# A nanobody against the strands of a YolD-like protein

A site built mostly from strands poses a mixed chemical problem. Its backbone offers hydrogen-bond donors and acceptors in fixed positions, while nonpolar side chains sit among polar and charged ones. A binder has to cover the oily groups without leaving the polar ones buried and unpaired. The target here is a YolD-like protein from Bacillaceae, possibly a single domain of it, and the binder is a nanobody. All the structures and binding effects described come from computation, and none from measurement.

Target sequence: MKQLFPLHASIMVDSFDDIILDYEFSLVRLKENSIVCTYDQFVLEIQAESLHIKSMSSDRLHLHVQNLQFFNLTRKEKTV

Starting nanobody: QVQLVEYGGGSVQAGGYLRLSCVASGSLDDILYVGWYRQAPGKERELVASIFSSGSTKYADSVKGRFTISRDNAKNTVYLQMNSLKPEDTAVYYCAALPKSDLNSLYWGQGTQVTVSS

In silico complex, binder last:
């Protein structure tokens, strides 16, 4: 088994239908056609005609969307 | 559908402790994710702690080392143990759950008030 070097935040978008977060995330809001997560130093907002979670674990989120309408990363970093 | 009821809120002095309970309808074995969230007046809701069916947990930086999330499947209950409470922990605390059978809807409890005074 190959040793993986340190985990890093990545976002995979396949055919604009499948979106994969492969790093620690926090679920902030979920609706039928939108999701808001924190992801690394960012807030990720996704809106589509329809959206659902295909799979979810503590460090991986796989979304499927139909007709992606909005994909936004905004830096959240506010040092406490 | 999942119904959630929070218990254990109240008023406590700074440095004190409280334990919140989130009781789910049906079995926790059918729930992938439970999160404790809080909302203070005039602020946005924030994640406090979460637990996955795998047992993995996450904590907001502001509560690490003070709060502990845990689950008791026999009682269909997820707990939030809150130690070393501070006035800034004052908020309405909500539990939310994502069932394995419906990953498209986050189900929310009604909330319980936690007030921490100096």
């Amino acid at each position: 088994m190959k040793q993986l070097f340190p985990l890093h935040a990545s976002i995979m978008v396949d055919s604009f239908d499948d979106i994969i977060l492969d790093y620690e995330f926090s679920l902030v809001r979920l609706k039928e056609n939108s999701i808001v997560c924190t992801y690394d130093q960012f807030v990720l907002e996704i809106q589509a005609e329809s959206l659902h979670i295909k799979s979810m674990s503590s460090d991986r989120l796989h979304l499927h969307v139909q007709n992606l309408q909005f994909f936004n990363l905004t830096r959240k970093e506010k040092t406490v | 559908q999942v119904q959630l009821v929070e218990y254990g809120g109240g008023s406590v002095q700074a440095g004190g402790y409280l334990r919140l309970s989130c009781v789910a309808s049906g079995s926790l074995d059918d729930i992938l994710y439970v999160g404790w969230y809080r909302q203070a007046p005039g602020k946005e809701r924030e994640l406090v702690a979460s637990i996955f069916s795998s047992g993995s947990t996450k904590y907001a930086d502001s509560v690490k080392g003070r709060f502990t999330i845990s689950r008791d499947n026999a009682k269909n209950t997820v707990y939030l143990q809150m130690n070393s409470l501070k006035p800034e922990d004052t908020a309405v605390y909500y539990c939310a759950a994502l069932p394995k059978s419906d990953l498209n809807s986050l189900y929310w409890g009604q909330g319980t008030q936690v007030t921490v005074s100096s």

Residues are numbered sequentially along each chain, without an antibody numbering scheme. In the starting model, the binding loops CDR1, CDR2 and CDR3 all reach the target's Met56, and framework Tyr37 hydrogen-bonds to the backbone of the target's Leu27. Every mutation is made in the nanobody. Each variant is built on the best design so far, called the baseline, and its mutations are carried forward only if it becomes the new baseline.

## The loops facing the target's strands

The first variant has leucine in place of Phe52 and tryptophan in place of Leu103. Phe52, in CDR2, lies against the target's Met56, Ser57 and Ser58, while Leu103, in CDR3, rests on the target's Ile53. Compared with the baseline, predicted binding is far weaker. The model finds no reliable binding arrangement, so there are no new contacts to read. Tryptophan may be too bulky for its place, but the loss cannot be assigned to either mutation alone.

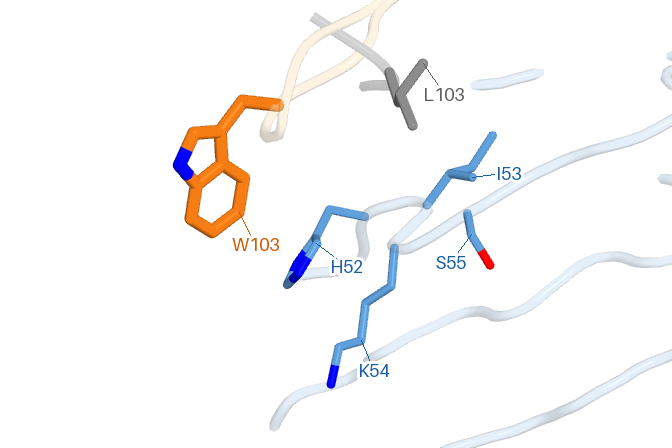
Tryptophan in place of Leu103, laid onto the earlier pose near target His52 to Ser55, with the old side chain gray, the new one orange and target residues blue. Each close-up shows one of several predicted models, with close polar atoms joined by dashes; the text goes by what most predictions agree on, which may be fewer bonds.

Next comes asparagine in place of Tyr33, a CDR1 residue whose ring packs against the target's Leu27 and Met56. The target is predicted to associate less readily with this variant than with the baseline. Asn33 keeps no consistent contact with it. A short, polar amide is probably a poor cover for two nonpolar side chains.

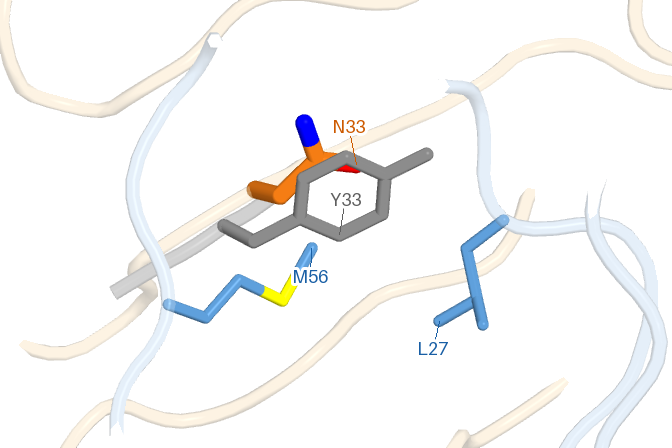
Asparagine in place of Tyr33, with target Leu27 and Met56.

Glycine in place of Ser105 removes a CDR3 side chain that only grazes the target's Leu30. The modelled affinity probably stays level with the baseline. Glycine makes the same marginal contact, which suggests that the serine hydroxyl contributes little.

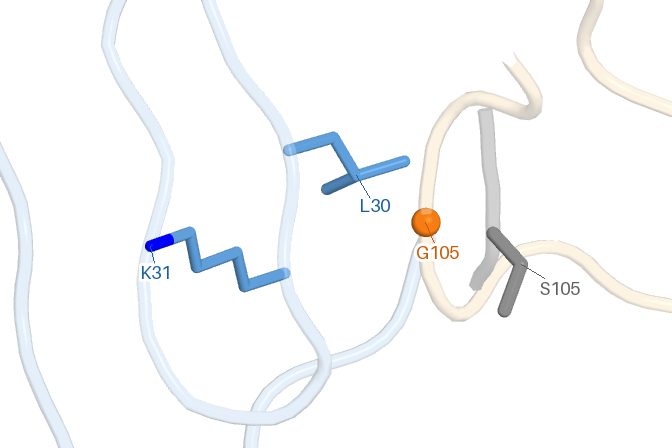
Glycine in place of Ser105, with target Leu30 and Lys31.

Methionine in place of Tyr33 exchanges the ring on the target's Leu27 and Met56 for a flexible chain. Against the baseline, predicted binding is equivalent. Met33 only brushes those two residues, but contacts appear elsewhere: binder Ser56 hydrogen-bonds to target Ser58, binder Lys58 meets target Phe25, and binder Leu103 meets target Ser55. A long nonpolar chain seems to be a tolerable substitute, perhaps helped by these adjustments.

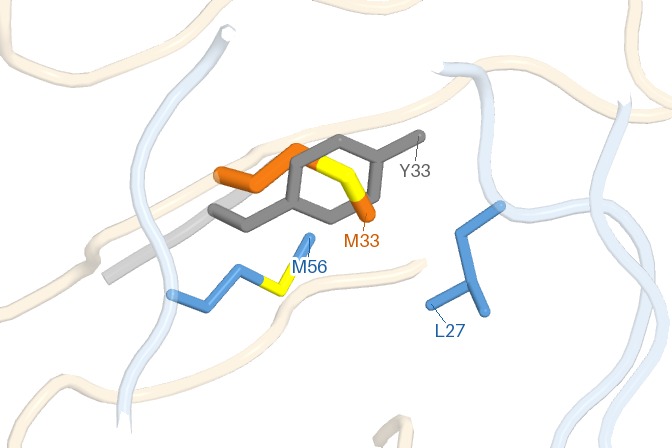
Methionine in place of Tyr33, with target Leu27 and Met56.

Histidine in place of Phe52 puts a smaller, polar ring where phenylalanine covers the target's Met56 through Ser58. This variant is computed to associate about as readily as the baseline. His52 still packs against target Met56 and Ser57, and it hydrogen-bonds to the Met56 backbone. In CDR3, Leu103 and Leu106 gain backbone hydrogen bonds to target Ile53 and Leu30, respectively, and Leu106 reaches target Arg29. The new bonds bring no net gain, possibly because polar groups must give up water to form them.

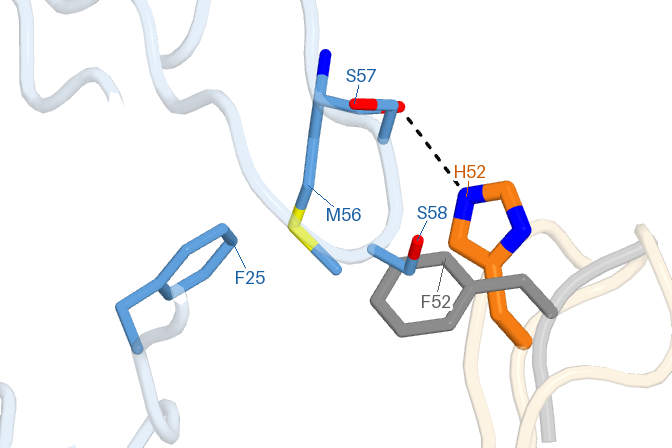
Histidine in place of Phe52, with target Phe25, Met56, Ser57 and Ser58.

## The surface from target Leu30 to Ser58

Threonine in place of the binder's Ser56 adds a methyl group to a CDR2 residue that just reaches the target's Ser58. The predicted affinity probably remains where the baseline's is. Thr56 packs more fully against that serine, but so small an addition against a polar residue is apparently worth little.

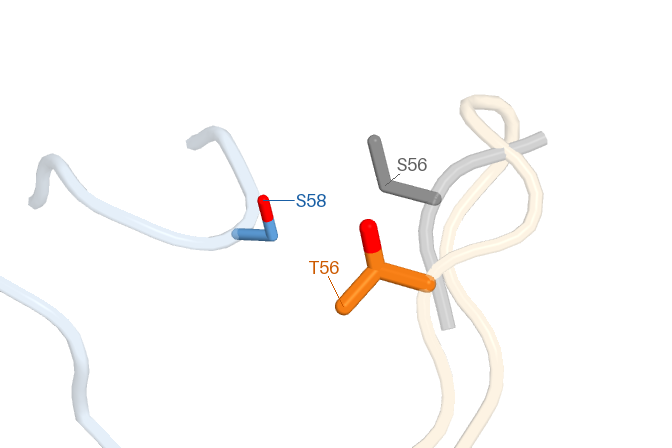
Threonine in place of binder Ser56, with target Ser58.

Phenylalanine in place of Ser105 brings a large ring to the position that skims the target's Leu30. Variant and baseline are equivalent in predicted binding. The ring makes no more than a glancing contact with Leu30, and binder Tyr37 loses its packing against target Leu27. Nonpolar bulk seems to find nothing to fill here.

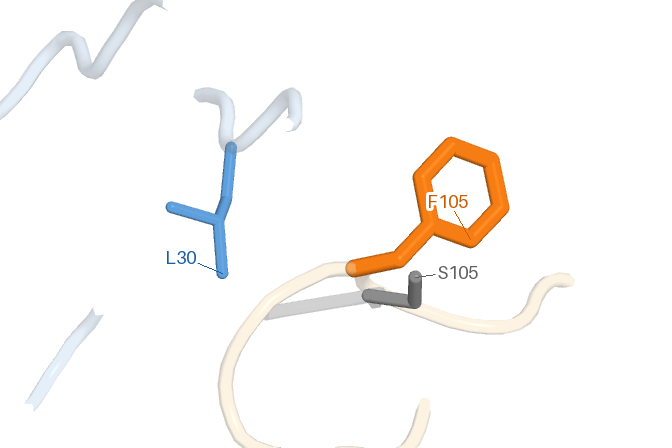
Phenylalanine in place of Ser105, with target Leu30.

Valine in place of Leu98 shortens a CDR3 side chain that rests on the target's Met56. The target is expected to bind this variant as readily as it binds the baseline. Val98 retains the contact, and binder Lys58 gains one with target Phe25. Either branched hydrocarbon appears sufficient.

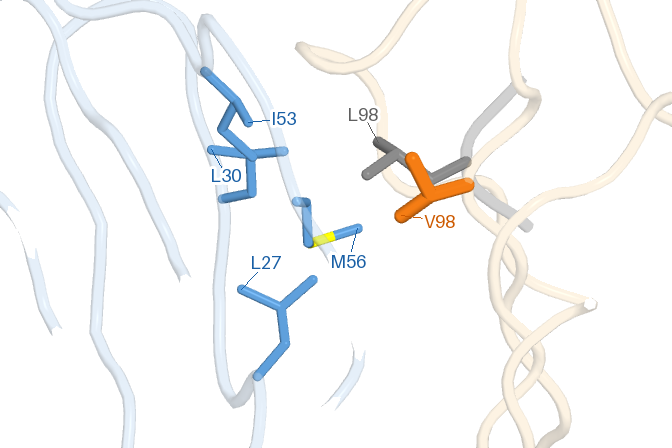
Valine in place of Leu98, with target Leu27, Leu30, Ile53 and Met56.

Serine in place of Phe52 takes away the ring lying across the target's Met56, Ser57 and Ser58. The computed affinity probably sinks far below the baseline, and the complex no longer settles into a dependable pose. Since histidine is tolerated, polarity alone is an unlikely cause. Serine is more probably too small to cover this stretch of the target.

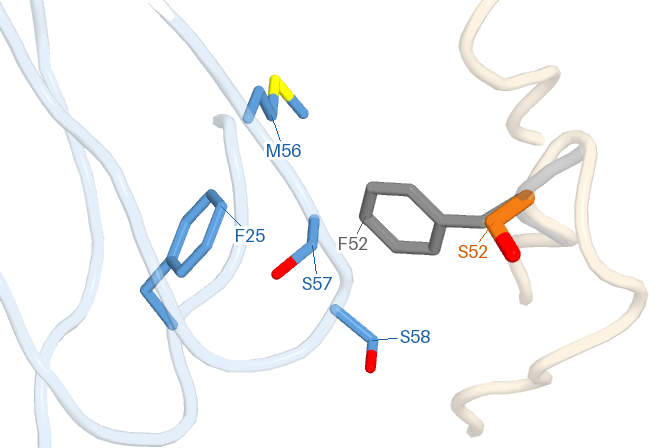
Serine in place of Phe52, laid onto the earlier pose, with target Phe25, Met56, Ser57 and Ser58.

Tyrosine in place of Leu103 substitutes a broad ring for the aliphatic contact with the target's Ile53. Relative to the baseline, predicted binding is weaker. Tyr103 has no lasting contact with the target, which suggests that the ring does not sit as well on Ile53 as leucine does.

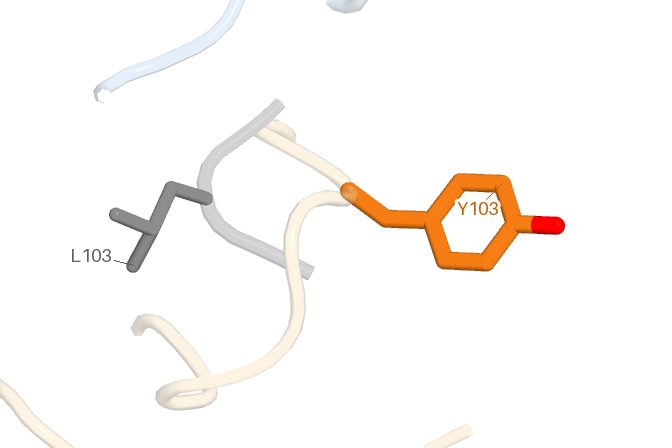
Tyrosine in place of Leu103, with the old binder laid onto the new pose and no target residue close enough to draw.

## CDR2 and the target's backbone

The binder's Lys58, in CDR2, hydrogen-bonds to the backbone of the target's Phe25 and Ser58 and also packs against that serine. With histidine in place of Lys58, the nanobody is predicted to associate as readily as the baseline. His58 loses both hydrogen bonds and lies against target Ser26 instead. The lysine's bonds therefore seem dispensable, at least when other packing replaces them.

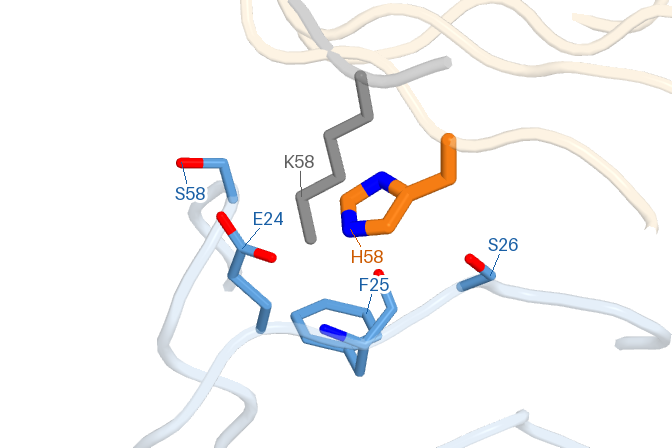
Histidine in place of Lys58, with target Glu24, Phe25, Ser26 and Ser58.

The next variant combines serine in place of Lys58 with tyrosine in place of Leu103. The old residues supply the backbone bonds to target Phe25 and Ser58 and the packing on target Ile53. The modelled affinity probably falls far below the baseline, and no credible pose emerges. This loss exceeds that from tyrosine alone, hinting that serine is too short to replace the lysine's contacts, although that mutation is not tested separately.

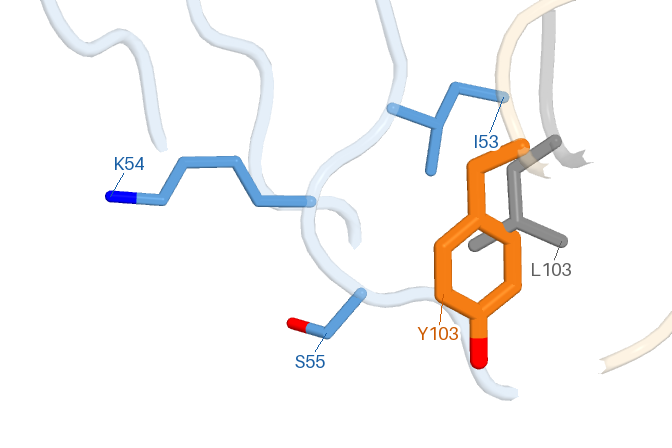
Tyrosine in place of Leu103 in the double variant, with target Ile53, Lys54 and Ser55.

## CDR3 and CDR1 at the nonpolar residues

Arginine in place of Ser105 sets a long, positively charged side chain at the position that grazes the target's Leu30. Against the baseline, predicted binding is stronger, and this variant becomes the new baseline. Arg105 itself still scarcely meets Leu30, and the only added contact is between binder Lys58 and target Phe25. The contacts do not explain the gain. Because glycine and phenylalanine are both neutral in effect here, charge is a more plausible cause than size.

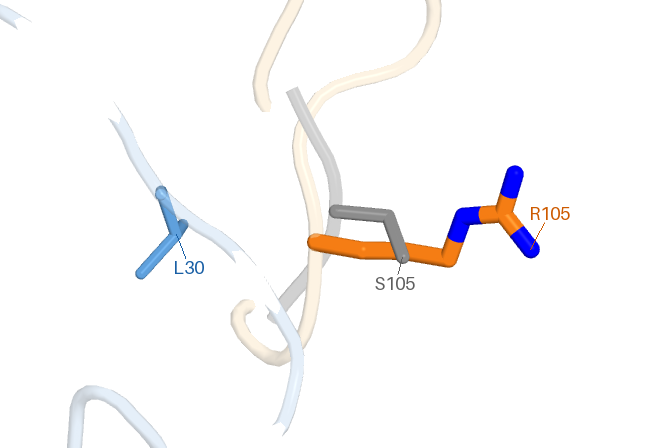
Arginine in place of Ser105, with target Leu30.

On this baseline, valine in place of Tyr33 leaves a short, branched group where the ring spans the target's Leu27 and Met56. The variant is predicted to associate far less readily. Val33 loses Leu27 and only brushes Met56. Binder Leu103 picks up target Ser55, and binder Asn104 packs against target His52 and bonds to the backbone of target Ile53, but these do not make up the loss. The contrast with methionine suggests that position 33 needs reach as well as nonpolar character.

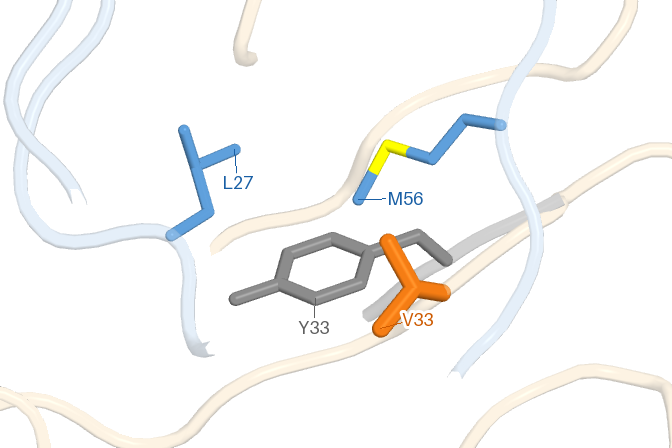
Valine in place of Tyr33, with target Leu27 and Met56.

Glutamate in place of Tyr33 presents an acid to the same target pair, Leu27 and Met56. The predicted affinity probably drops below the baseline. Glu33 touches both only lightly. Binder Asn104 again gains its contacts with target His52 and Ile53, while binder Leu106 loses its packing on target Leu30. Glutamate is nearly as long as methionine, so the likely fault is a charge placed against nonpolar surface.

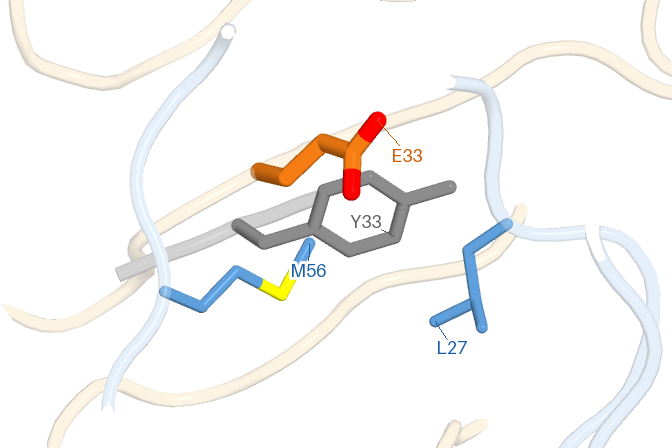
Glutamate in place of Tyr33, with target Leu27 and Met56.

Valine in place of Leu103 trims one carbon from the side chain resting on the target's Ile53. Set against the baseline, computed binding is weaker. Val103 still packs on Ile53, binder Ser56 gains a hydrogen bond to target Ser58, and binder Asn104 meets target His52. No lost contact accounts for the result, though the shorter chain may fit less snugly.

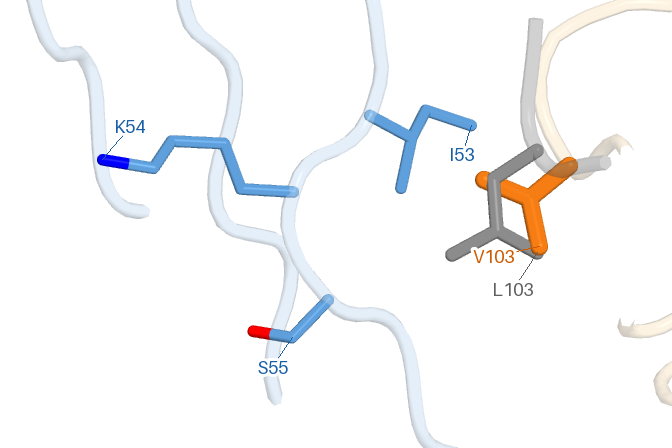
Valine in place of Leu103, with target Ile53, Lys54 and Ser55.

Tyrosine in place of Leu103 now alters the contact with target Ile53 in a nanobody that carries Arg105. The target is predicted to associate less readily with it than with the baseline. This time the ring spreads over target Ile53, Lys54 and Ser55, and binder Asn104 meets target His52. Tyrosine thus fares worse whether or not it reaches the target, which suggests that leucine's shape matters more than the breadth of contact.

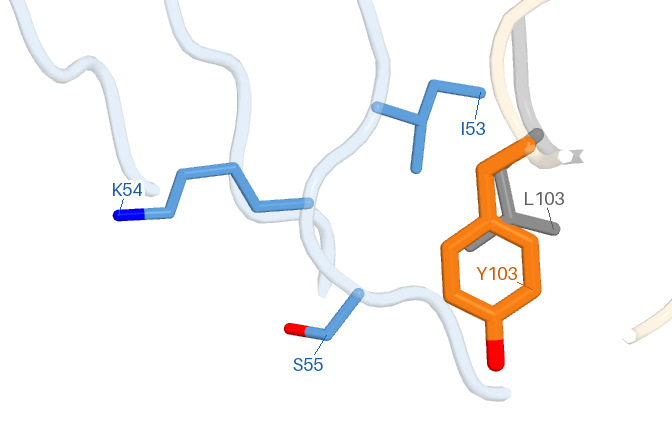
Tyrosine in place of Leu103, with target Ile53, Lys54 and Ser55.

## The rim of the interface and target Met56

Lysine in place of Asp102 reverses the charge of a CDR3 residue that has no regular contact with the target. The modelled affinity probably rises above the baseline, and the mutation is carried forward alongside Arg105. Lys102 also stays clear of the target, but its neighbors engage: binder Asn104 packs against target His52, Arg105 against target Lys31, and Leu106 against target Arg29. Binder Lys58 loses its packing on target Phe25. The effect appears indirect, perhaps through a reseating of the loop or a longer-range attraction to the target's acidic residues.

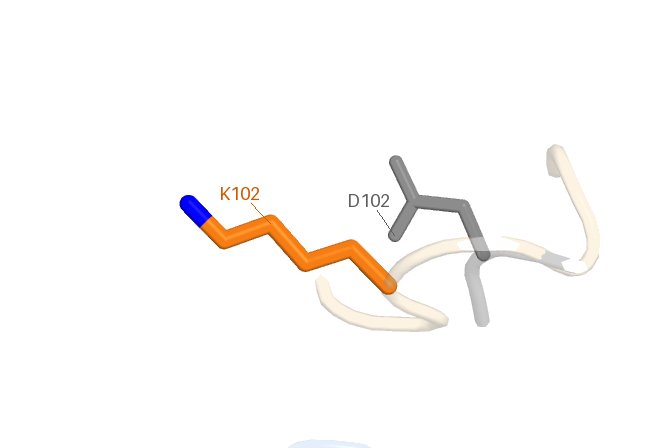
Lysine in place of Asp102, with no target residue close enough to draw.

Another double variant has methionine in place of Leu32 and leucine in place of Phe52. Leu32, in CDR1, packs against the target's Met56, and Phe52 covers the target's Met56 through Ser58. Compared with the baseline, predicted binding is stronger, and both mutations are kept. Met32 makes no persistent contact, while Leu52 lies against target Met56 and Ser57. The contacts shrink, so they do not explain the gain, and neither mutation can be credited alone. Position 52 evidently can do without a ring, which casts suspicion on tryptophan in the first variant, although the surrounding sequence differs.

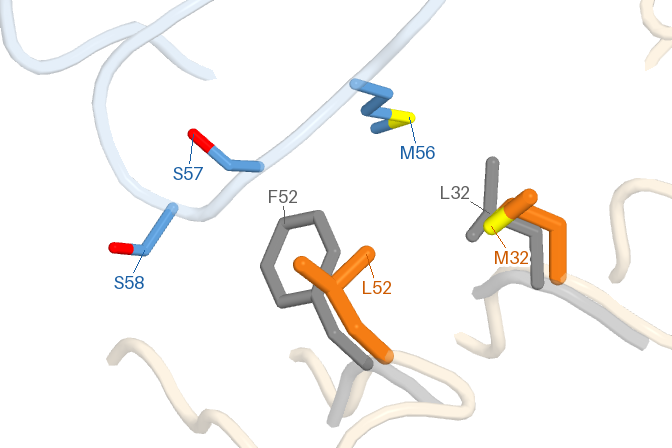
Leucine in place of Phe52 and methionine in place of Leu32, with target Met56, Ser57 and Ser58.

## The assembled interface

The best design overall carries Met32, Leu52, Lys102 and Arg105. It is predicted to bind far more strongly than the starting nanobody, and its interface is modelled with confidence.

Final nanobody: QVQLVEYGGGSVQAGGYLRLSCVASGSLDDIMYVGWYRQAPGKERELVASILSSGSTKYADSVKGRFTISRDNAKNTVYLQMNSLKPEDTAVYYCAALPKSKLNRLYWGQGTQVTVSS

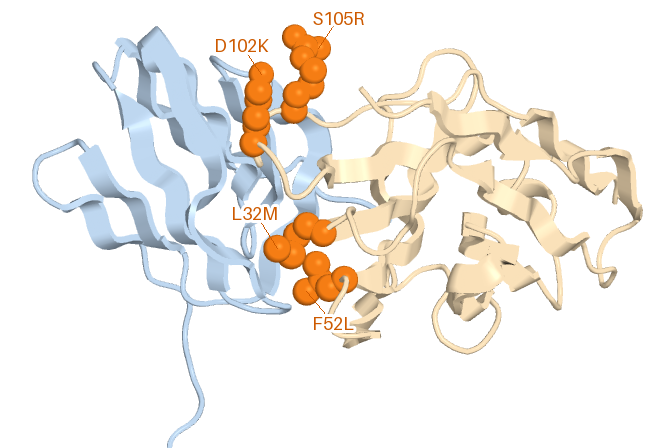
The whole final complex, with the target pale blue, the binder pale orange and the side chains that differ from the start shown as orange spheres.

In this model, CDR3 is fastened by backbone-to-backbone hydrogen bonds from Leu103 to target Ile53, Asn104 to target Glu32, and Leu106 to target Leu30. Arg105 now forms a salt bridge with target Glu32, and Leu98 packs against target Leu30. Framework Tyr37 keeps its hold on target Leu27, Leu47 rests on target Ser26, and Lys58 retains its bonds to the target's backbone.

The predictions favor a binder that covers the target's Leu27, Met56 and Ile53 with well-fitted, largely nonpolar side chains. Binder position 33 needs a long, uncharged group such as tyrosine or methionine. Position 52 needs moderate bulk, supplied by phenylalanine, histidine or, in the final setting, leucine. Position 103 does best with leucine, while position 58 accepts lysine or histidine. At the rim, the predictions favor the positive charges of Lys102 and Arg105. They argue against short or acidic residues at 33, serine at 52, and either valine or a large aromatic ring at 103.